# Shaping a minibinder against a YkgJ family protein

The starting design is a three-helix minibinder of 69 residues, modelled against a YkgJ family cysteine cluster protein from Flavihumibacter solisilvae.

Target: MKKNKQVSVETDLALISARDQEKAEENDRFRSFISAQHPDIDSLVWEISTEVESEVDCTHCGNCCRSLMVTVEPEEVSVIAAREGCSEAAIKEKYFEESAGGTIIISRIPCHFLTGNSCTIYEDRFQTCRDFPYLHKEGFSRRLPFLLMHYGSCPIIYNVIERLKTATQFTLTSVP

Starting binder: QTTYPLSTEEVVKKYAEYFIRIMGGKKDVTIEEMREFLYESFPIIYPDDIIEFLVKIVYEEYLKEKHKQ

The predicted pose of the binder on its target:
Amino acid sequence: MKKNKQVSVETDLALISARDQEKAEENDRFRSFISAQHPDIDSLVWEISTEVESEVDCTHCGNCCRSLMVTVEPEEVSVIAAREGCSEAAIKEKYFEESAGGTIIISRIPCHFLTGNSCTIYEDRFQTCRDFPYLHKEGFSRRLPFLLMHYGSCPIIYNVIERLKTATQFTLTSVP
Amino acid sequence: QTTYPLSTEEVVKKYAEYFIRIMGGKKDVTIEEMREFLYESFPIIYPDDIIEFLVKIVYEEYLKEKHKQ
């Protein structure tokens, strides 16, 4: 039985960004490989993402605050209004927009609540921000395009993807 | 006219660039095929009205790139 060797996470944001550009073709081939040969890979992703998430400190990264369309539930608008001592109407005008279908989203990217590299409402951050990068949700193989769009900016996604390449024995010759 | 917030334009353009690249070897992609790809990628992440907005923008950019060929 093979033992998995513990590998340190990469958290250098400039290096991760550079590797995204360098590995664009490799990552496209990896997406195809997973789709063709590993459509039901969620349990392995759960194991790897749990390890990576325990090793990465996201409280001082800030990159998802710079890149996500953050959807917000009405109850979460109420939380922000309470924090600032304002009506919900005032808070909606200040921080949010509403789509034609009624979905509430943060009205600016980068997010209003990003200061430097930290979220100013981290303890009350939106469920969308808590769920990102969605690695514990079913359907990893179908969601991989979304994850690869963030590979160069999110250390969690970067490290999970790189460990999955090893765990699935992916090589550039693995692509059909 | 646009029915969705323009504040997300940069993110939507980034998503459009990515999907156009991965679909670039497929000729004559229909809007229905584009919709299927996007609903496969985003169903837990975004509600349907946001996904439909992405479908509209990404497909419009796809058609522009196709006509440059």

The binder's first helix runs from target Met69 and Ile109, past Met149 and His150, to Asp28 and Arg31. Its second helix meets target Phe146, while the following loop and third helix reach Tyr134 and Thr103.

Every structure and binding outcome here is computed, not measured. Each trial mutates the template, meaning the best design so far.

## 1. V11M/I50M

Problem: Binder Val11 rests on target Met69 and Ile109, and binder Ile50 on target Thr103. What happens to binding with V11M/I50M?

Solution: Predicted binding decreases, so the template stays. Met50 reaches target Met69, Thr71 and Ile105, but Met11 loses Ile109 and several contacts near the binder's N-terminus disappear. Flexible methionine may seat the first helix less well than compact valine.

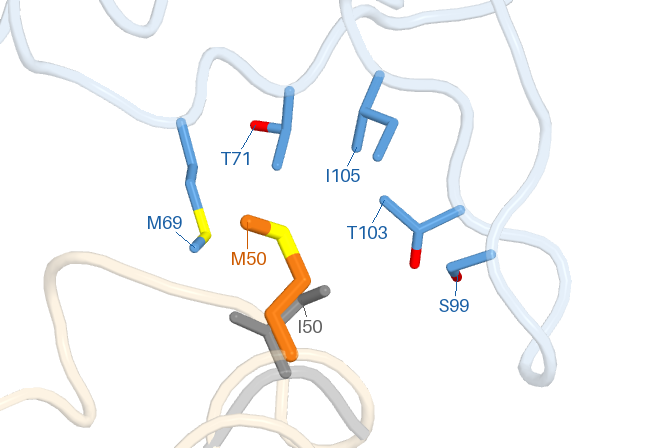
I50M near target Met69, Thr71 and Ile105, with the old side chain gray, the new one orange and target residues blue. Dashes in these pictures mark polar contacts in a single prediction; the discussion ignores those that don't recur across predictions.

## 2. T8P/I45V

Problem: Binder Thr8 touches target Met69, and binder Ile45 lies against target Tyr134, Arg143 and Phe146. Is T8P/I45V deleterious to binding?

Solution: No, it is predicted to be advantageous and becomes the template. The binder shifts, nestling Pro8 among target Met69, Glu97, Ile105 and Ser107, while binder Leu6 gains a backbone hydrogen bond with target Ile109. Val45 only grazes Tyr134. Proline suits helix starts and may anchor this end, though neither mutation is tested alone.

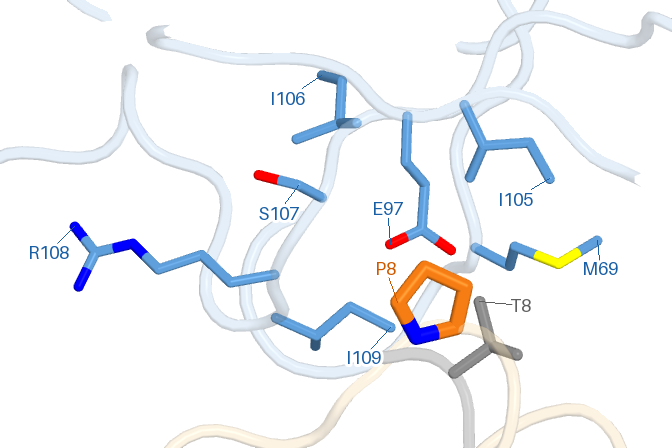
T8P beside target Met69, Glu97, Ile105 and Ser107.

## 3. E10Y/Y15F

Problem: Binder Glu10 has no lasting contact, while binder Tyr15 touches target Met149 and hydrogen-bonds to His150. Would skipping E10Y/Y15F mean missing a better binder?

Solution: No, predicted binding declines sharply. Tyr10 finds no partner, and Phe15, lacking the hydroxyl, keeps only Met149. The binder shifts and loses its Leu6 backbone bond. The missing His150 bond is a plausible cause.

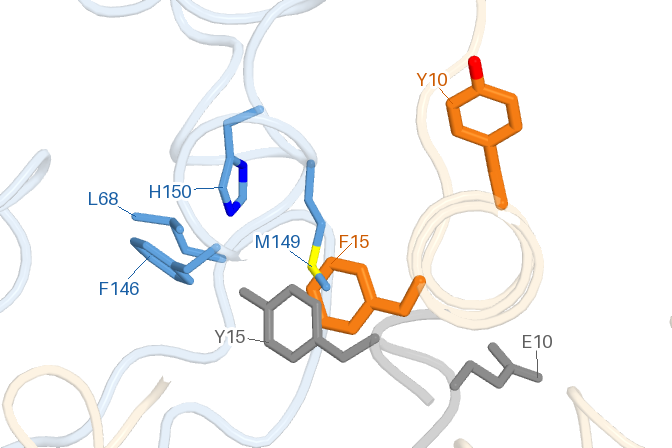
Y15F and E10Y, with target Phe146, Met149 and His150.

## 4. Y18R/R21D/Y46W/D49L

Problem: Binder Tyr18 covers target Pro145 and Met149, and binder Arg21 pairs with target Asp28. Binder Tyr46 touches target Met69, and binder Asp49 hydrogen-bonds to target Ser99, Gly101 and Thr103. Does Y18R/R21D/Y46W/D49L compromise binding?

Solution: Yes, severely in the prediction, which finds no reliable placement. Asp21 would likely repel Asp28, and leucine cannot replace Asp49's side-chain hydrogen bonds, but blame cannot be apportioned.

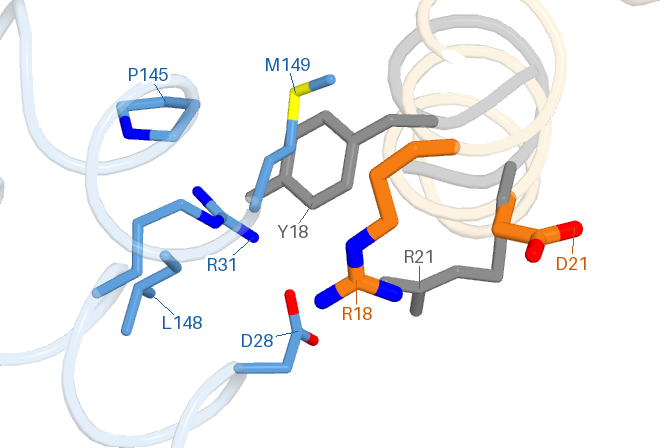
Y18R and R21D near target Asp28, Arg31, Pro145 and Met149.

## 5. L6Y/F42D/P47A/D49A

Problem: Binder Leu6 bonds to target Ile109's backbone, and binder Phe42 covers target Phe146 and Met149. Binder Pro47 and Asp49 hold the target's Thr103 region. What is the net effect of L6Y/F42D/P47A/D49A?

Solution: A large predicted loss, with no trustworthy pose. Placing a charge against a greasy patch and stripping Asp49's carboxylate could both be costly.

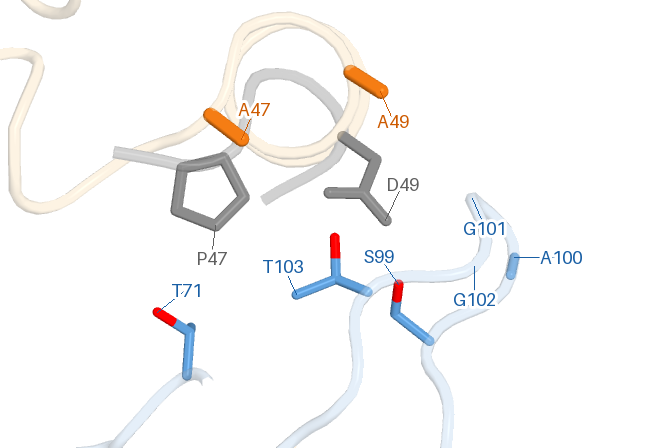
D49A and P47A laid onto the earlier design's pose, near target Thr71, Ser99 and Thr103.

## 6. P43E/Y46W

Problem: Binder Pro43 sits against target Tyr134, Arg143 and Phe146, and binder Tyr46 against target Met69. Does P43E/Y46W weaken or strengthen the grip?

Solution: It strengthens the modelled grip and is carried forward. Trp46 keeps Met69, Glu43 brushes target Arg142, and binder Ser41 gains a hydrogen bond to that arginine's backbone. A broader ring may cover methionine better, and an acid should suit the nearby arginines. Y46W also appeared in trial 4, where its companions probably did the damage.

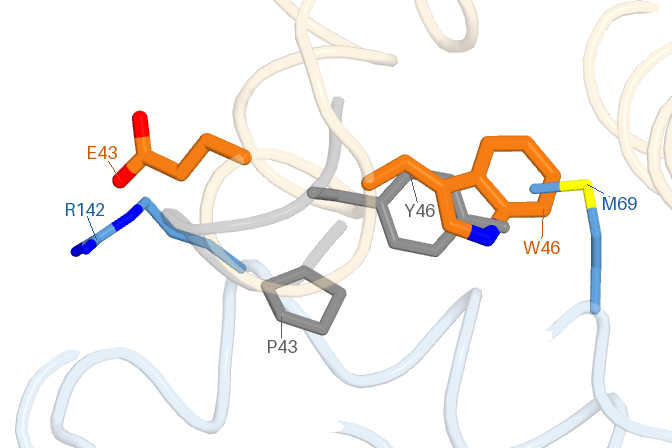
P43E and Y46W near target Met69 and Arg142, with the old binder laid onto the new pose.

## 7. Y4H/L6D/V11W/Y15W

Problem: Binder Tyr4, Leu6 and Val11 gather around target Ile109, with Val11 also on Met69. Binder Tyr15 bonds to target His150. What happens with Y4H/L6D/V11W/Y15W?

Solution: Predicted binding decreases steeply. Trp11 bonds to target Ser67's backbone but leaves Met69, Trp15 loses His150, and Asp6 loses the backbone bond. His4 holds nothing. Binder Pro8 sheds contacts too, suggesting the bulky rings unseat the helix.

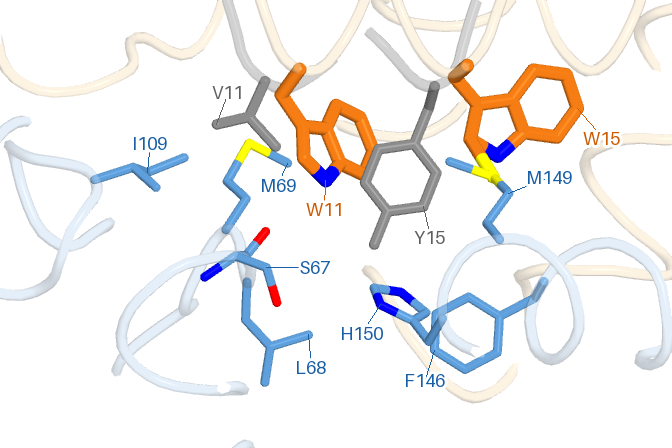
Y15W and V11W among target Ser67, Met69, Ile109 and His150.

## 8. F37Y/E40F/D49K/I50K

Problem: Binder Phe37, Glu40 and Ile50 touch target Pro145, Arg142 and Met69 respectively, and binder Asp49 bonds to target Ser99, Gly101 and Thr103. Is F37Y/E40F/D49K/I50K deleterious?

Solution: Yes, the prediction is far worse and yields no dependable pose. Lysine cannot accept hydrogen bonds as aspartate does, and at position 50 it brings charge to a nonpolar surface. Either could contribute.

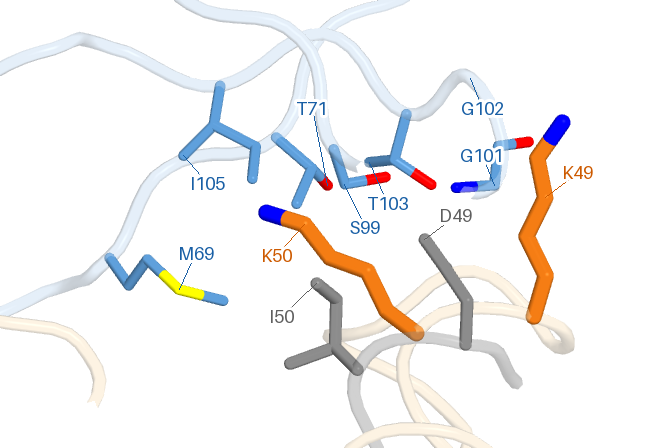
D49K and I50K laid onto the earlier design's pose, near target Met69, Ser99 and Thr103.

## 9. S41Q/F42H

Problem: Binder Ser41 bonds to target Arg142's backbone, and binder Phe42 leans on target Phe146. Would skipping S41Q/F42H mean missing a better binder?

Solution: No, expected binding falls a long way. Neither new residue holds the target, and the shifted binder loses its Arg21 salt bridge. This stretch probably needs a small residue followed by a hydrophobic one.

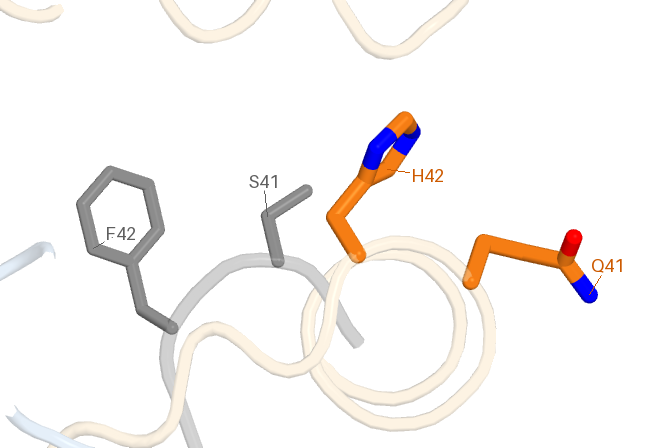
S41Q and F42H, with the old binder laid onto the new pose and no target residue close enough to draw.

## 10. L6E/P8A/Y18M/E40D

Problem: Binder Leu6 and Pro8 hold the target around Ile109 and Met69. Binder Tyr18 hydrogen-bonds to target Arg31, and binder Glu40 touches target Arg142. Does L6E/P8A/Y18M/E40D compromise binding?

Solution: Yes, by a wide predicted margin. Glu6 disengages, while Ala8 and Asp40 only skim their partners. Met18 touches target Pro145 and Met149 but loses Arg31. The pose moves and binder Tyr15's hydrogen bond breaks, so the damage seems distributed.

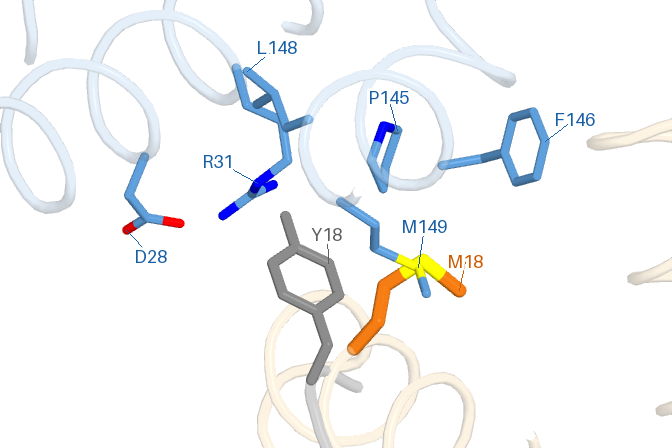
Y18M near target Arg31, Pro145 and Met149.

## 11. S41K/I50E

Problem: Binder Ser41 bonds to target Arg142's backbone, and binder Ile50 rests on target Met69. What is the net effect of S41K/I50E?

Solution: A heavy predicted loss, with no credible placement. Lysine may be too long and too positive beside the target's arginines, and glutamate is likely a poor partner for methionine.

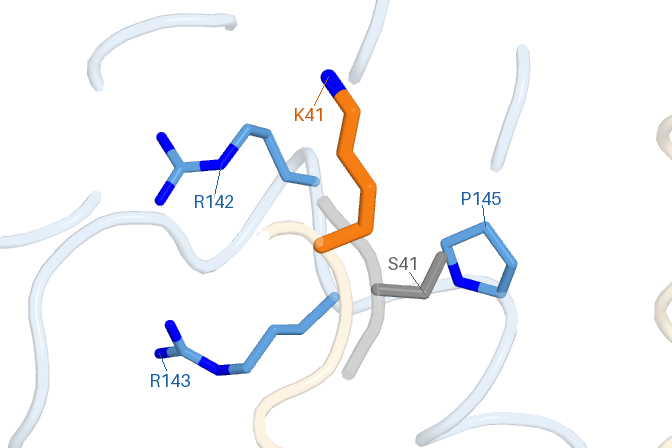
S41K near target Arg142, Arg143 and Pro145.

## 12. S7G/E10Y/I44D/I50L

Problem: Binder Ser7 grazes target Ser107 and Ile109, and binder Glu10 has no steady partner. Binder Ile44 touches target Tyr134, Lys137 and Arg143, and binder Ile50 meets target Met69. Does S7G/E10Y/I44D/I50L weaken or strengthen the grip?

Solution: It strengthens the predicted grip, giving a new template. Asp44 forms a salt bridge with Arg143, and Leu50 spans Met69 and target Ile105. Gly7 and Tyr10 make little or no contact. Charge pairing and added packing plausibly explain the gain, and tolerance of E10Y here points toward Y15F in trial 3.

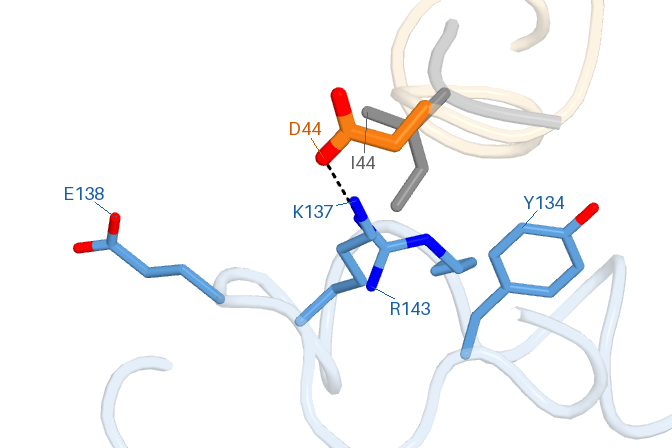
I44D among target Tyr134, Lys137 and Arg143.

## 13. T2N/E40Q

Problem: Binder Thr2 has no lasting contact, and binder Glu40 lies against target Arg142. What happens with T2N/E40Q?

Solution: Predicted binding stays about the same, and the template is kept. Asn2 remains free and Gln40 still touches Arg142, suggesting that reach matters more than charge at position 40.

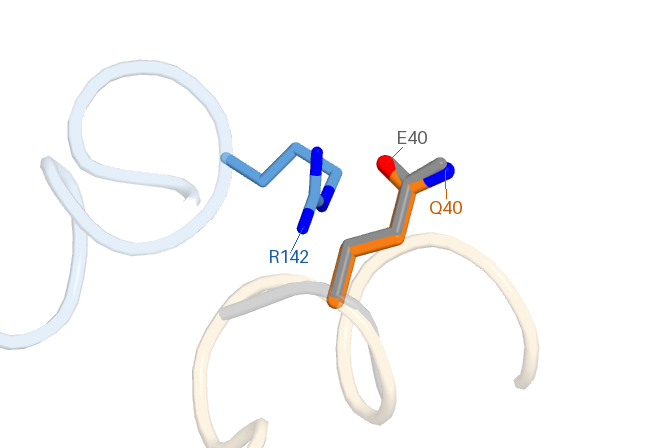
E40Q beside target Arg142.

## 14. Y4F/Y15F

Problem: Binder Tyr4 has no steady partner, while binder Tyr15 touches target Phe146 and Met149 and bonds to His150. Is Y4F/Y15F deleterious?

Solution: Yes, strongly so in the model. Phe15 still touches Met149 and His150 but loses Phe146 and the hydrogen bond. Since Phe4 also stays off the target, Tyr15's hydroxyl is the likelier loss.

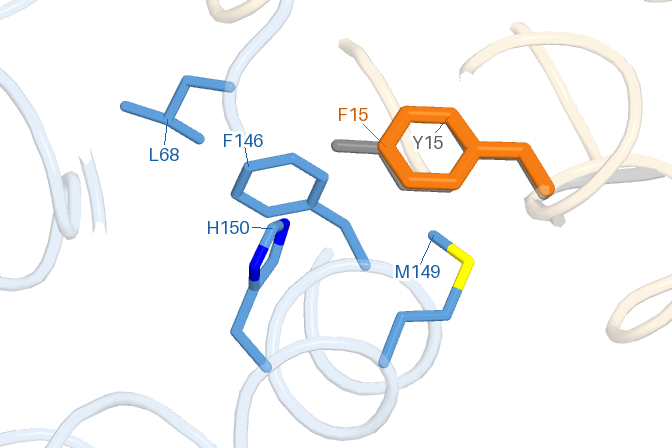
Y15F near target Phe146, Met149 and His150.

## 15. T2F/Y4N/Y18M/E43S

Problem: Binder Thr2 and Tyr4 are unengaged. Binder Tyr18 bonds to target Arg31, and binder Glu43 forms a salt bridge with target Arg142. Would skipping T2F/Y4N/Y18M/E43S mean missing a better binder?

Solution: No, computed binding declines greatly. Phe2 reaches target Ser99 and Asn4 bonds to target Glu97 and Ser107, but binder Pro8 loses its packing. Met18 gives up Arg31, and Ser43 lets go entirely. The new tail contacts apparently cannot repay these losses.

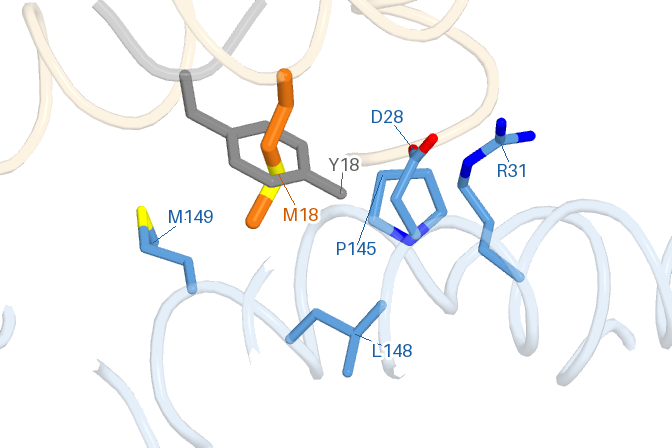
Y18M near target Arg31, Pro145, Leu148 and Met149.

## 16. V11Y/Y15F

Problem: Binder Val11 sits on target Met69 and Ile109, and binder Tyr15 bonds to target His150. Does V11Y/Y15F compromise binding?

Solution: Yes, the prediction is much worse. Tyr11 takes over the His150 bond but abandons Met69 and Ile109, while Phe15 keeps only target Met149. Supplying the hydroxyl from another position seems insufficient when it costs that packing.

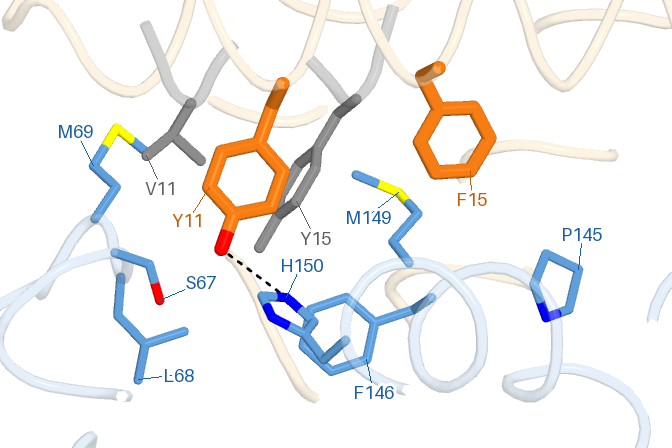
V11Y and Y15F near target Met69, Met149 and His150.

## What this target wants

The best design comes from trial 12 and carries S7G/T8P/E10Y/P43E/I44D/I45V/Y46W/I50L. It is predicted to bind far better than the start, with a confidently modelled interface.

Final binder: QTTYPLGPEYVVKKYAEYFIRIMGGKKDVTIEEMREFLYESFEDVWPDDLIEFLVKIVYEEYLKEKHKQ

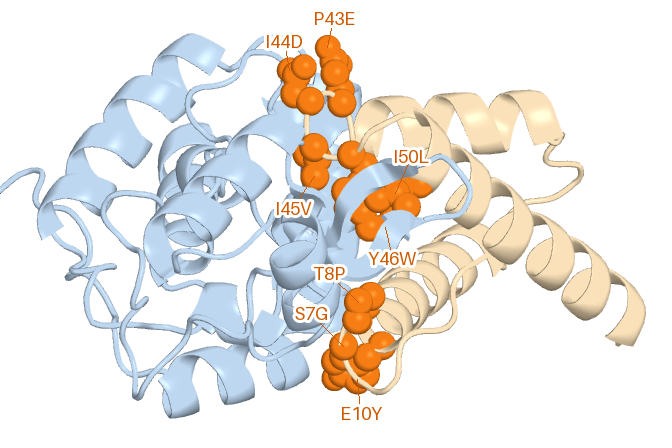
The final complex, with the target pale blue, the binder pale orange and side chains that differ from the start as orange spheres.

Mutations came in groups, so individual preferences are inferences. Along the binder's first helix, the predictions favor Pro8 and compact Val11 against target Met69, Tyr15 bonding to target His150, and Tyr18 and Arg21 meeting target Arg31 and Asp28.

Further along, they favor small Ser41 and hydrophobic Phe42 beside target Pro145 and Phe146, then acids at binder positions 43 and 44 facing target Arg142 and Arg143. Binder Trp46 and Leu50 cover target Met69, while binder Asp49 bonds to target Ser99 and Thr103.

They disfavor bulk at binder position 11, long side chains at 41, polar residues at 42, charge at 50, and replacing Tyr15, Tyr18 or Asp49.